Design review of a minibinder against a Bacteroidota Aha1-like protein

This site asks a helical binder to cover aromatic and aliphatic side chains while accommodating the charged residues and exposed backbone around them. The target is an Activator of Hsp90 ATPase homologue 1/2-like C-terminal domain-containing protein from Bacteroidota, and the binder has 82 residues. All structures and outcomes here are computed, not measured in experiments.

Target sequence: MYKKEITIKRSAEKVWEALTHPEKMKKWYFNISNFEAKEGEIFDFVVSITDEVGVHDFRHLFKIVEVIPNKKLKHTWEYPGYSPGISTLTWELTPEGESTKVLLKHEGLENITDEDSRYFSKASFTAGWNDILKEMKENLEKE

Starting binder: SEREERIRRLLAEAQRWFTRVAAQLRAQPGASRELRAAFEELFAILFRLASSGVARPNGEEMFRRLIRALKDLLAALREEAQ

The predicted pose of the binder on its target:
Amino acid sequence: MYKKEITIKRSAEKVWEALTHPEKMKKWYFNISNFEAKEGEIFDFVVSITDEVGVHDFRHLFKIVEVIPNKKLKHTWEYPGYSPGISTLTWELTPEGESTKVLLKHEGLENITDEDSRYFSKASFTAGWNDILKEMKENLEKE
Amino acid sequence: SEREERIRRLLAEAQRWFTRVAAQLRAQPGASRELRAAFEELFAILFRLASSGVARPNGEEMFRRLIRALKDLLAALREEAQ
């Protein structure tokens, strides 16, 4: 499981907008143009990496499990075609005065990782989330 | 557009440098934990920029920084292997 908490010097509403509006999301996160924070909705996006073997298309599949506006977003995280495993990503926002505490949890990470793979190691996911949270904080605080 | 084309060329260059670093790491099982951690961080950045780099206002600069960092990591790995 990955679990990390950061504090962003912005209101929970501003953090929520950055987390749920594709036009704001793509400034620090992934490009998920059809995303909607609505329970039961399903979204996918592809990240393509070219290496010495060829083009690899990593399809991500999200199913929205829980939405509490300005407070909580929970969705699945799956790689169809690479693994039958399912994991869960949870964002929790807690207002703290003028700032927001952001808690990120990625549960069931072991269900989608492959330590023999260049692309799906636990270390890769850990480094990815650490970098994403740093960029989220920097992007939002520059407003 | 011309900007989108420039960014796509930068992505292709970043992927070539990424591949060279990955190959060097595979040939260097004794690579330090520090250099391996740097690789994971740079891969995470590449992965995200491959998704959103064209859409980001600063995407060109981020790709250029990534390419420089990949070159520096490759040099550090080769120095360590001596």

Each variant is made from the incumbent, the best design so far, and compared with it. Residues belong to the binder unless identified as the target's.

1. With p.Ile45Thr + p.Phe47Trp, both in helix 2, the modelled interaction gets weaker. Trp47 keeps the phenylalanine's hydrophobic partners, reaches target Tyr119 and hydrogen-bonds to target His60. However, Thr45 largely withdraws from target Asp131, and Arg48 loses its hydrogen bond to the target backbone. Either mutation could be responsible.

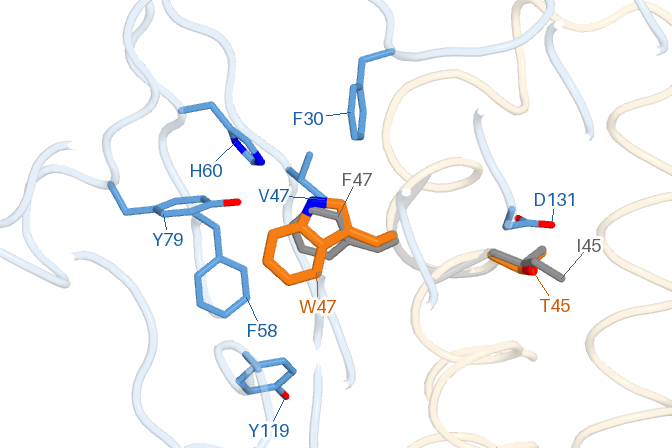
Mutations p.Ile45Thr + p.Phe47Trp near target Phe30, His60 and Asp131, with old side chains gray, new ones orange and target residues blue. Each close-up shows one of several predicted models, with close polar atoms joined by dashes; a bond that most other predictions lack is treated as absent in the text.

2. The pair p.Thr19Asn + p.Arg48His is predicted to impair binding severely. In helix 1, position 19 shifts from target Glu52 to target Thr50 and Asp51. In helix 2, histidine preserves arginine's packing but replaces its salt bridges to target Asp131 and Glu135 with a hydrogen bond to the former. Phe47, Ser51 and Ser52 also lose contacts, suggesting a wider disturbance.

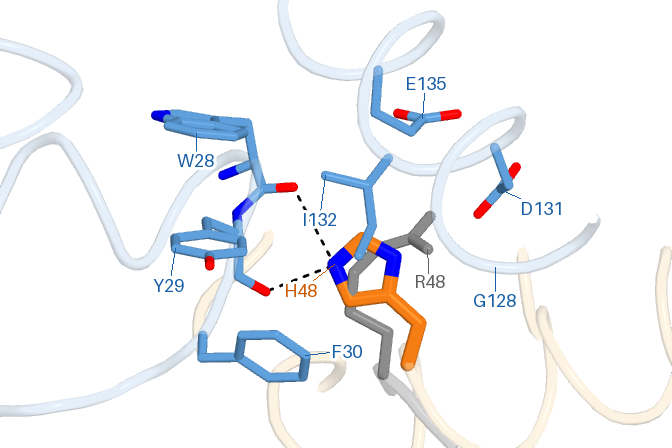
Mutation p.Arg48His beside target Phe30, Asp131 and Glu135.

3. Combining p.Glu40Tyr + p.Arg48Glu in helix 2 makes the modelled interaction far weaker. The binder cannot be placed reliably, so its new contacts are unknown. Repulsion between Glu48 and target Asp131 and Glu135 is plausible, as is crowding by Tyr40.

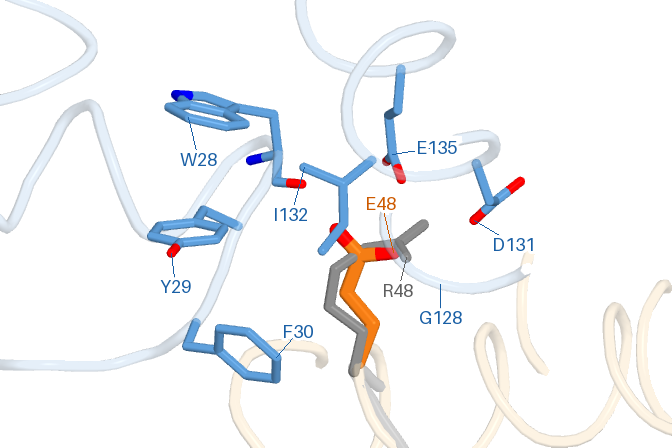
Mutation p.Arg48Glu overlaid on the incumbent's pose, near target Asp131 and Glu135.

4. Predicted binding improves with p.Phe47Met + p.Met62Arg, and both are carried forward. Met47 retains packing against target Phe30, Val47, Phe58 and His60, giving up target Ile49. In helix 3, Met62 only grazes target Glu135, whereas Arg62 forms salt bridges with it and target Asp131. Charge pairing is a likely contributor, though neither mutation is tested alone.

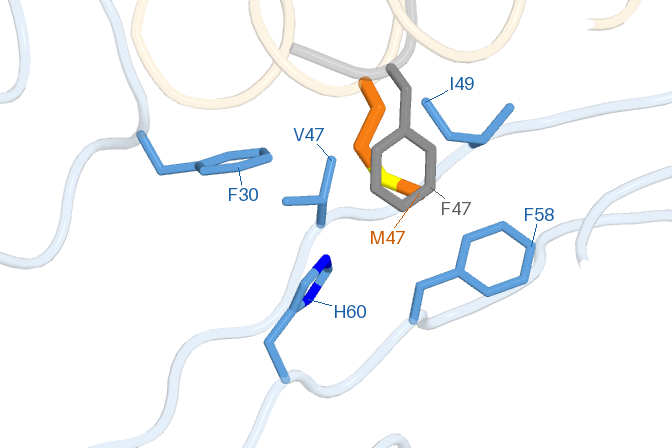
Mutation p.Phe47Met among target Val47, Phe58 and His60.

5. The modelled interaction gets stronger with p.Ala37Thr + p.Arg56Gln, which becomes the incumbent. Thr37 in helix 2 brushes target Ala123, where alanine has no stable partner. Loop residue Gln56 stays against target Lys27 but loses arginine's backbone hydrogen bonds and its salt bridge to target Glu135. Glu40 meanwhile gains packing against target Arg118 and Ser121. These mixed changes do not clearly explain the gain.

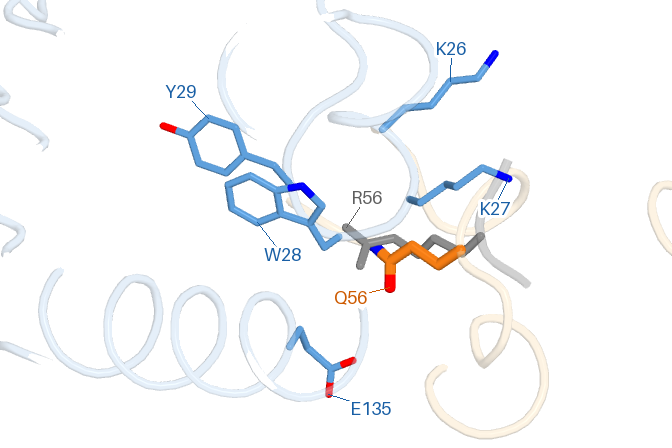
Mutation p.Arg56Gln near target Lys27, Trp28 and Glu135.

6. Introducing p.Arg26Met + p.Pro57Asp leaves predicted binding about level, so the incumbent stays. Met26 in helix 1 lies against target Glu52 as arginine does. Loop position 57 trades packing with target Lys27 for a salt bridge to target Lys142, while Thr19 and Ala23 lose contact with target Glu52. Gains and losses may cancel.

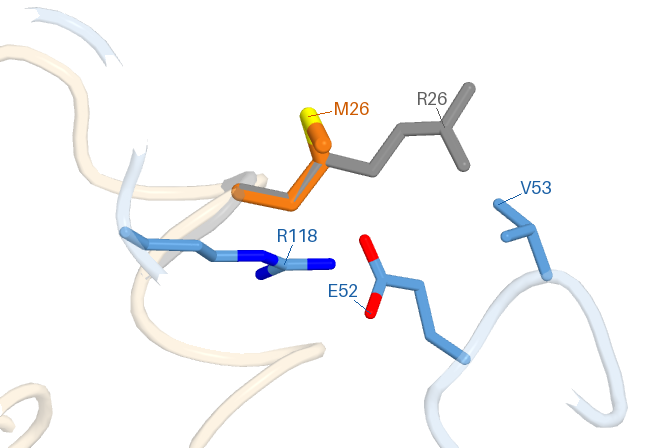
Mutation p.Arg26Met beside target Glu52 and Arg118.

7. On its own, p.Phe43Gln in helix 2 is predicted to impair binding. The ring spans target Ile49, Phe58 and Tyr119, while glutamine keeps only the last. A smaller, polar side chain probably covers this hydrophobic patch poorly.

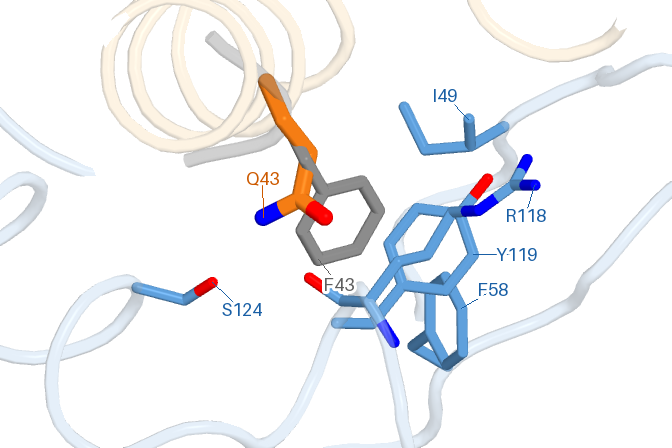
Mutation p.Phe43Gln among target Ile49, Phe58 and Tyr119.

8. The variant p.Arg26Leu + p.Gln56Gly weakens the modelled interaction. Leu26 still meets target Glu52, but Gly56 only skims target Lys26 and Lys27. Lost glutamine packing and a more flexible loop may be the cost, although the leucine cannot be excluded.

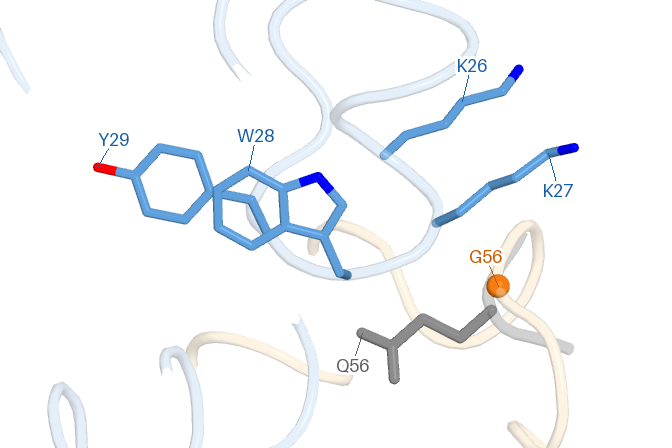
Mutation p.Gln56Gly near target Lys26 and Lys27.

9. With p.Ala22Trp + p.Arg62His, predicted binding falls sharply. Trp22 in helix 1 rests against target Arg118, replacing alanine's backbone hydrogen bond to it. His62, shorter than arginine and mostly neutral, loses the salt bridges to target Asp131 and Glu135. This fits a role for positive charge at 62 without isolating it.

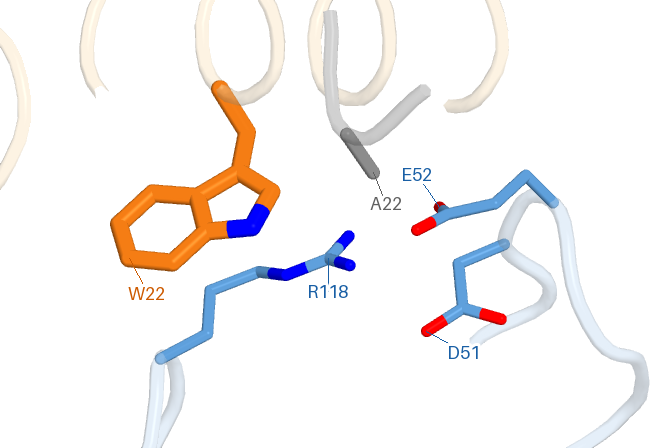
Mutation p.Ala22Trp beside target Glu52 and Arg118.

10. The single mutation p.Ser51Leu in helix 2 makes the modelled interaction weaker. Leucine keeps target Phe30 and adds target Phe45 and Val47, but cannot make serine's hydrogen bond to the backbone of target Asn31. Met47 and Arg48 also lose some packing, so the bulk may displace its neighbours.

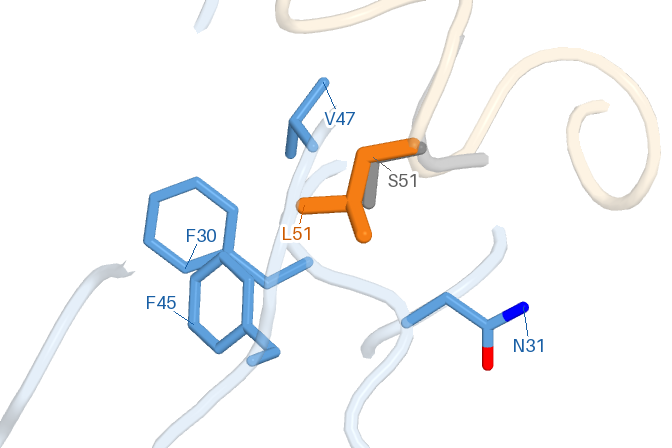
Mutation p.Ser51Leu among target Phe30, Asn31 and Phe45.

11. Together, p.Ala23Asn + p.Glu40Trp are predicted to impair binding greatly. No trustworthy arrangement of the complex emerges. In the incumbent, Ala23 in helix 1 touches target Glu52, and Glu40 hydrogen-bonds to target Ser121 and Ser124. An indole may fit that polar surface badly, but there are no new contacts to check this against.

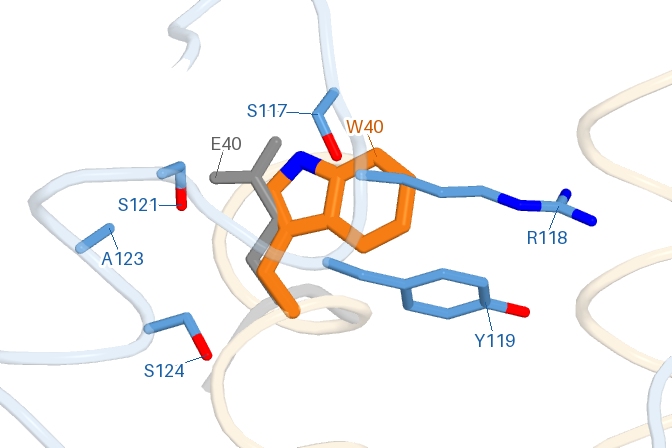
Mutation p.Glu40Trp overlaid on the incumbent's pose, near target Arg118, Ser121 and Ser124.

12. The modelled interaction gets much weaker with p.Glu40His + p.Gln56Lys. His40 contacts target Ala123 and Ser124, abandoning glutamate's partners, target Arg118 and Ser121. Lys56 adds a hydrogen bond to the backbone of target Lys27 and a salt bridge to target Glu135. Every ring tried at 40 accompanies a large loss, which suggests a preference for glutamate, though another mutation is always present.

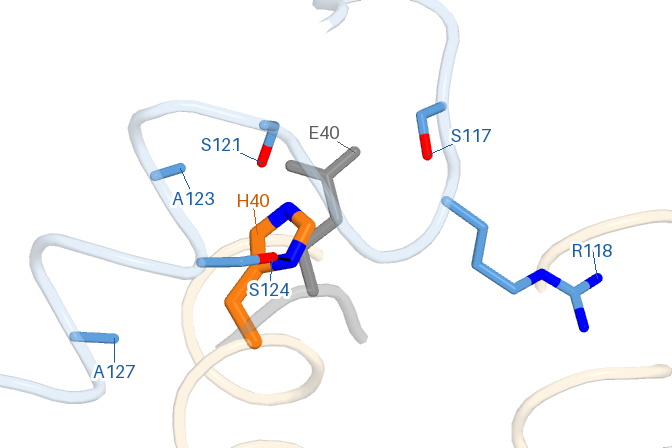
Mutation p.Glu40His near target Arg118, Ser121 and Ser124.

13. Predicted binding is essentially unchanged by p.Met47Glu, and methionine is retained. Glutamate keeps target Val47 and exchanges packing against target Phe58 and His60 for a hydrogen bond to that histidine. The polar contact apparently offsets the lost packing.

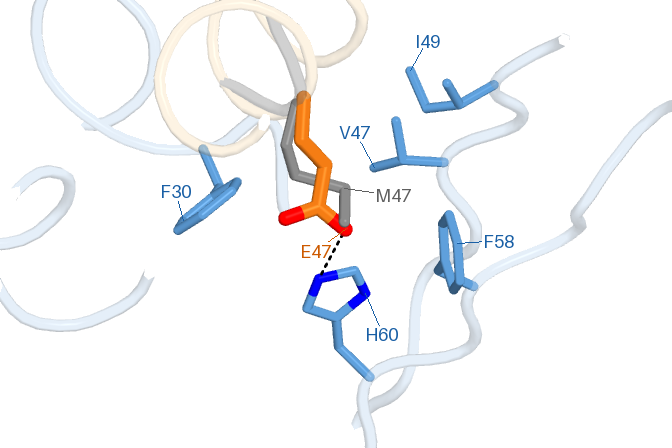
Mutation p.Met47Glu among target Val47, Phe58 and His60.

14. In helix 1, p.Phe18Asn + p.Arg26Ser makes little difference to the modelled interaction and is not kept. Position 18 swaps packing against target Ile49 and Tyr119 for a hydrogen bond to the backbone of target Thr50. Ser26 replaces arginine's packing with hydrogen bonds to target Glu52 and Arg118. New packing by Gln15 may help compensate for the missing ring.

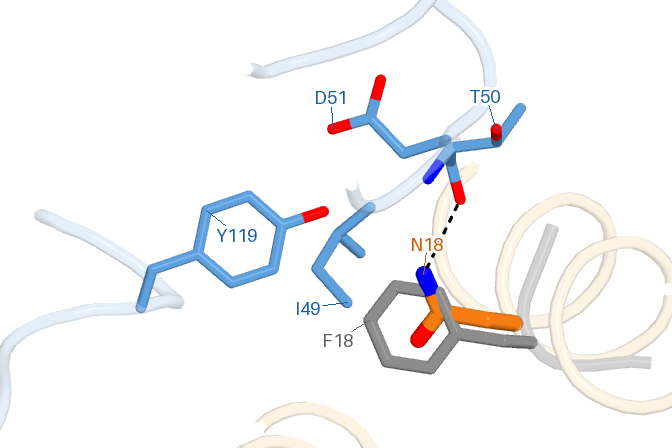
Mutation p.Phe18Asn near target Ile49, Thr50 and Tyr119.

15. A large loss of binding is predicted for p.Arg26Met + p.Ala44Arg. The binder's placement becomes uncertain. Since Met26 is tolerated in variant 6, suspicion falls on Arg44, which puts a long, charged chain where a helix 2 alanine sits against target Ser124.

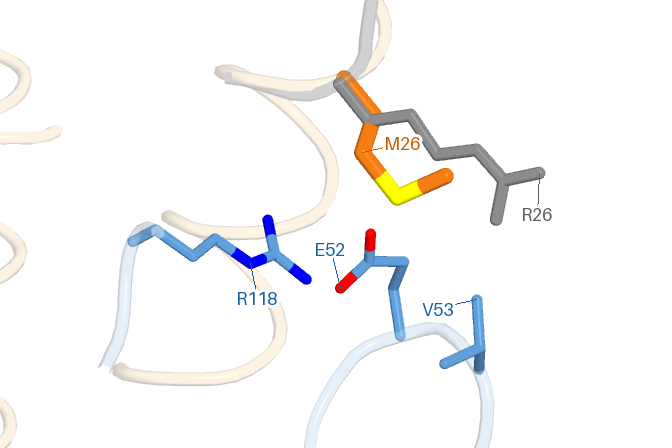
Mutation p.Arg26Met overlaid on the incumbent's pose, beside target Glu52 and Arg118.

16. With p.Ala44Tyr alone, the modelled interaction gets weaker. Tyrosine extends from target Ser124 to target Phe125 and Gly128, but Glu40 loses packing against target Ser121, and Arg48 against target Asp131. A small residue here probably lets helix 2 sit closer.

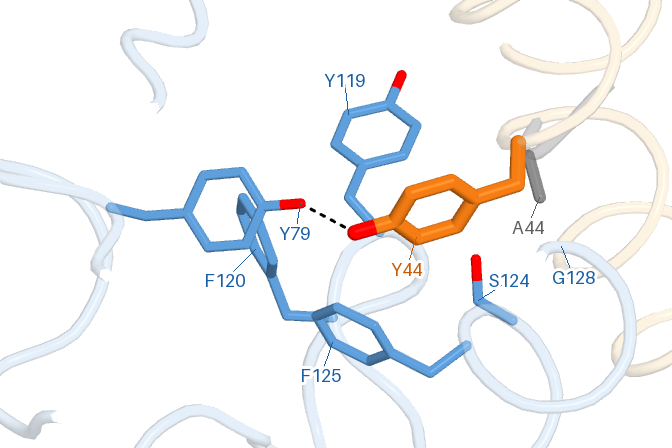
Mutation p.Ala44Tyr beside target Ser124, Phe125 and Gly128.

17. The mutation p.Arg48Ile is predicted to improve binding and is kept. Isoleucine gives up the salt bridge to target Asp131 and contact with target Tyr29, retains target Phe30 and Ile132, and adds target Gly128. Gln56 also gains target Trp28. A compact hydrophobe seems to suit this spot, perhaps because Arg62 already pairs with the nearby acids.

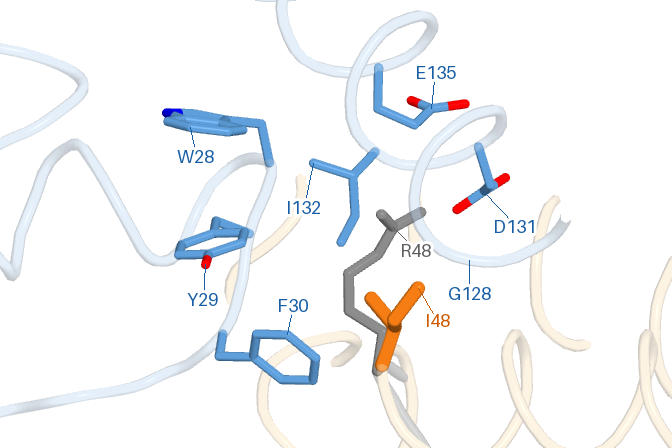
Mutation p.Arg48Ile among target Phe30, Gly128 and Ile132.

Variant 17 is the best overall, carrying p.Ala37Thr + p.Phe47Met + p.Arg48Ile + p.Arg56Gln + p.Met62Arg. Its modelled interaction is far stronger than the starting binder's, and its interface is predicted with confidence.

Final binder: SEREERIRRLLAEAQRWFTRVAAQLRAQPGASRELRTAFEELFAILMILASSGVAQPNGEERFRRLIRALKDLLAALREEAQ

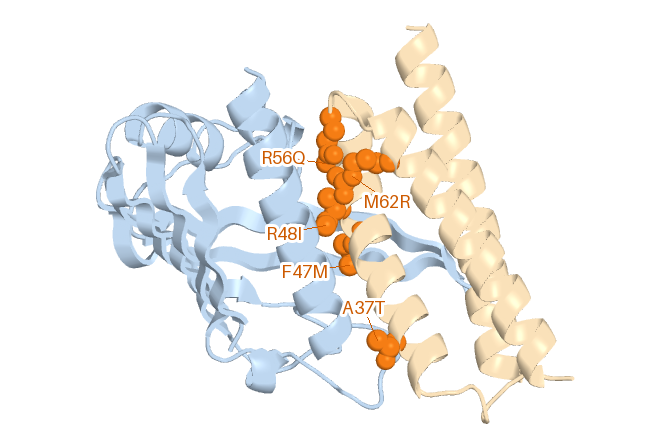
The final complex, with the target pale blue, the binder pale orange and side chains that differ from the start as orange spheres.

The predictions favor an interface carried by helix 2, with phenylalanine at 43 against target Ile49, Phe58 and Tyr119, and isoleucine at 48 against target Phe30 and Ile132. Position 47 accepts a flexible chain, either methionine or glutamate. Nearby positions do best small, with alanine at 44 and a hydrogen-bonding serine at 51.

On the less direct evidence of paired mutations, the predictions also favor glutamate at 40 near target Arg118 and Ser121, glutamine at 56, and arginine at 62 facing target Asp131 and Glu135. Positions 18 and 26 appear more permissive. The changes to avoid are bulk at 44 or 51, a polar replacement for Phe43 and, less certainly, rings at 40 or histidine or glutamate at 48.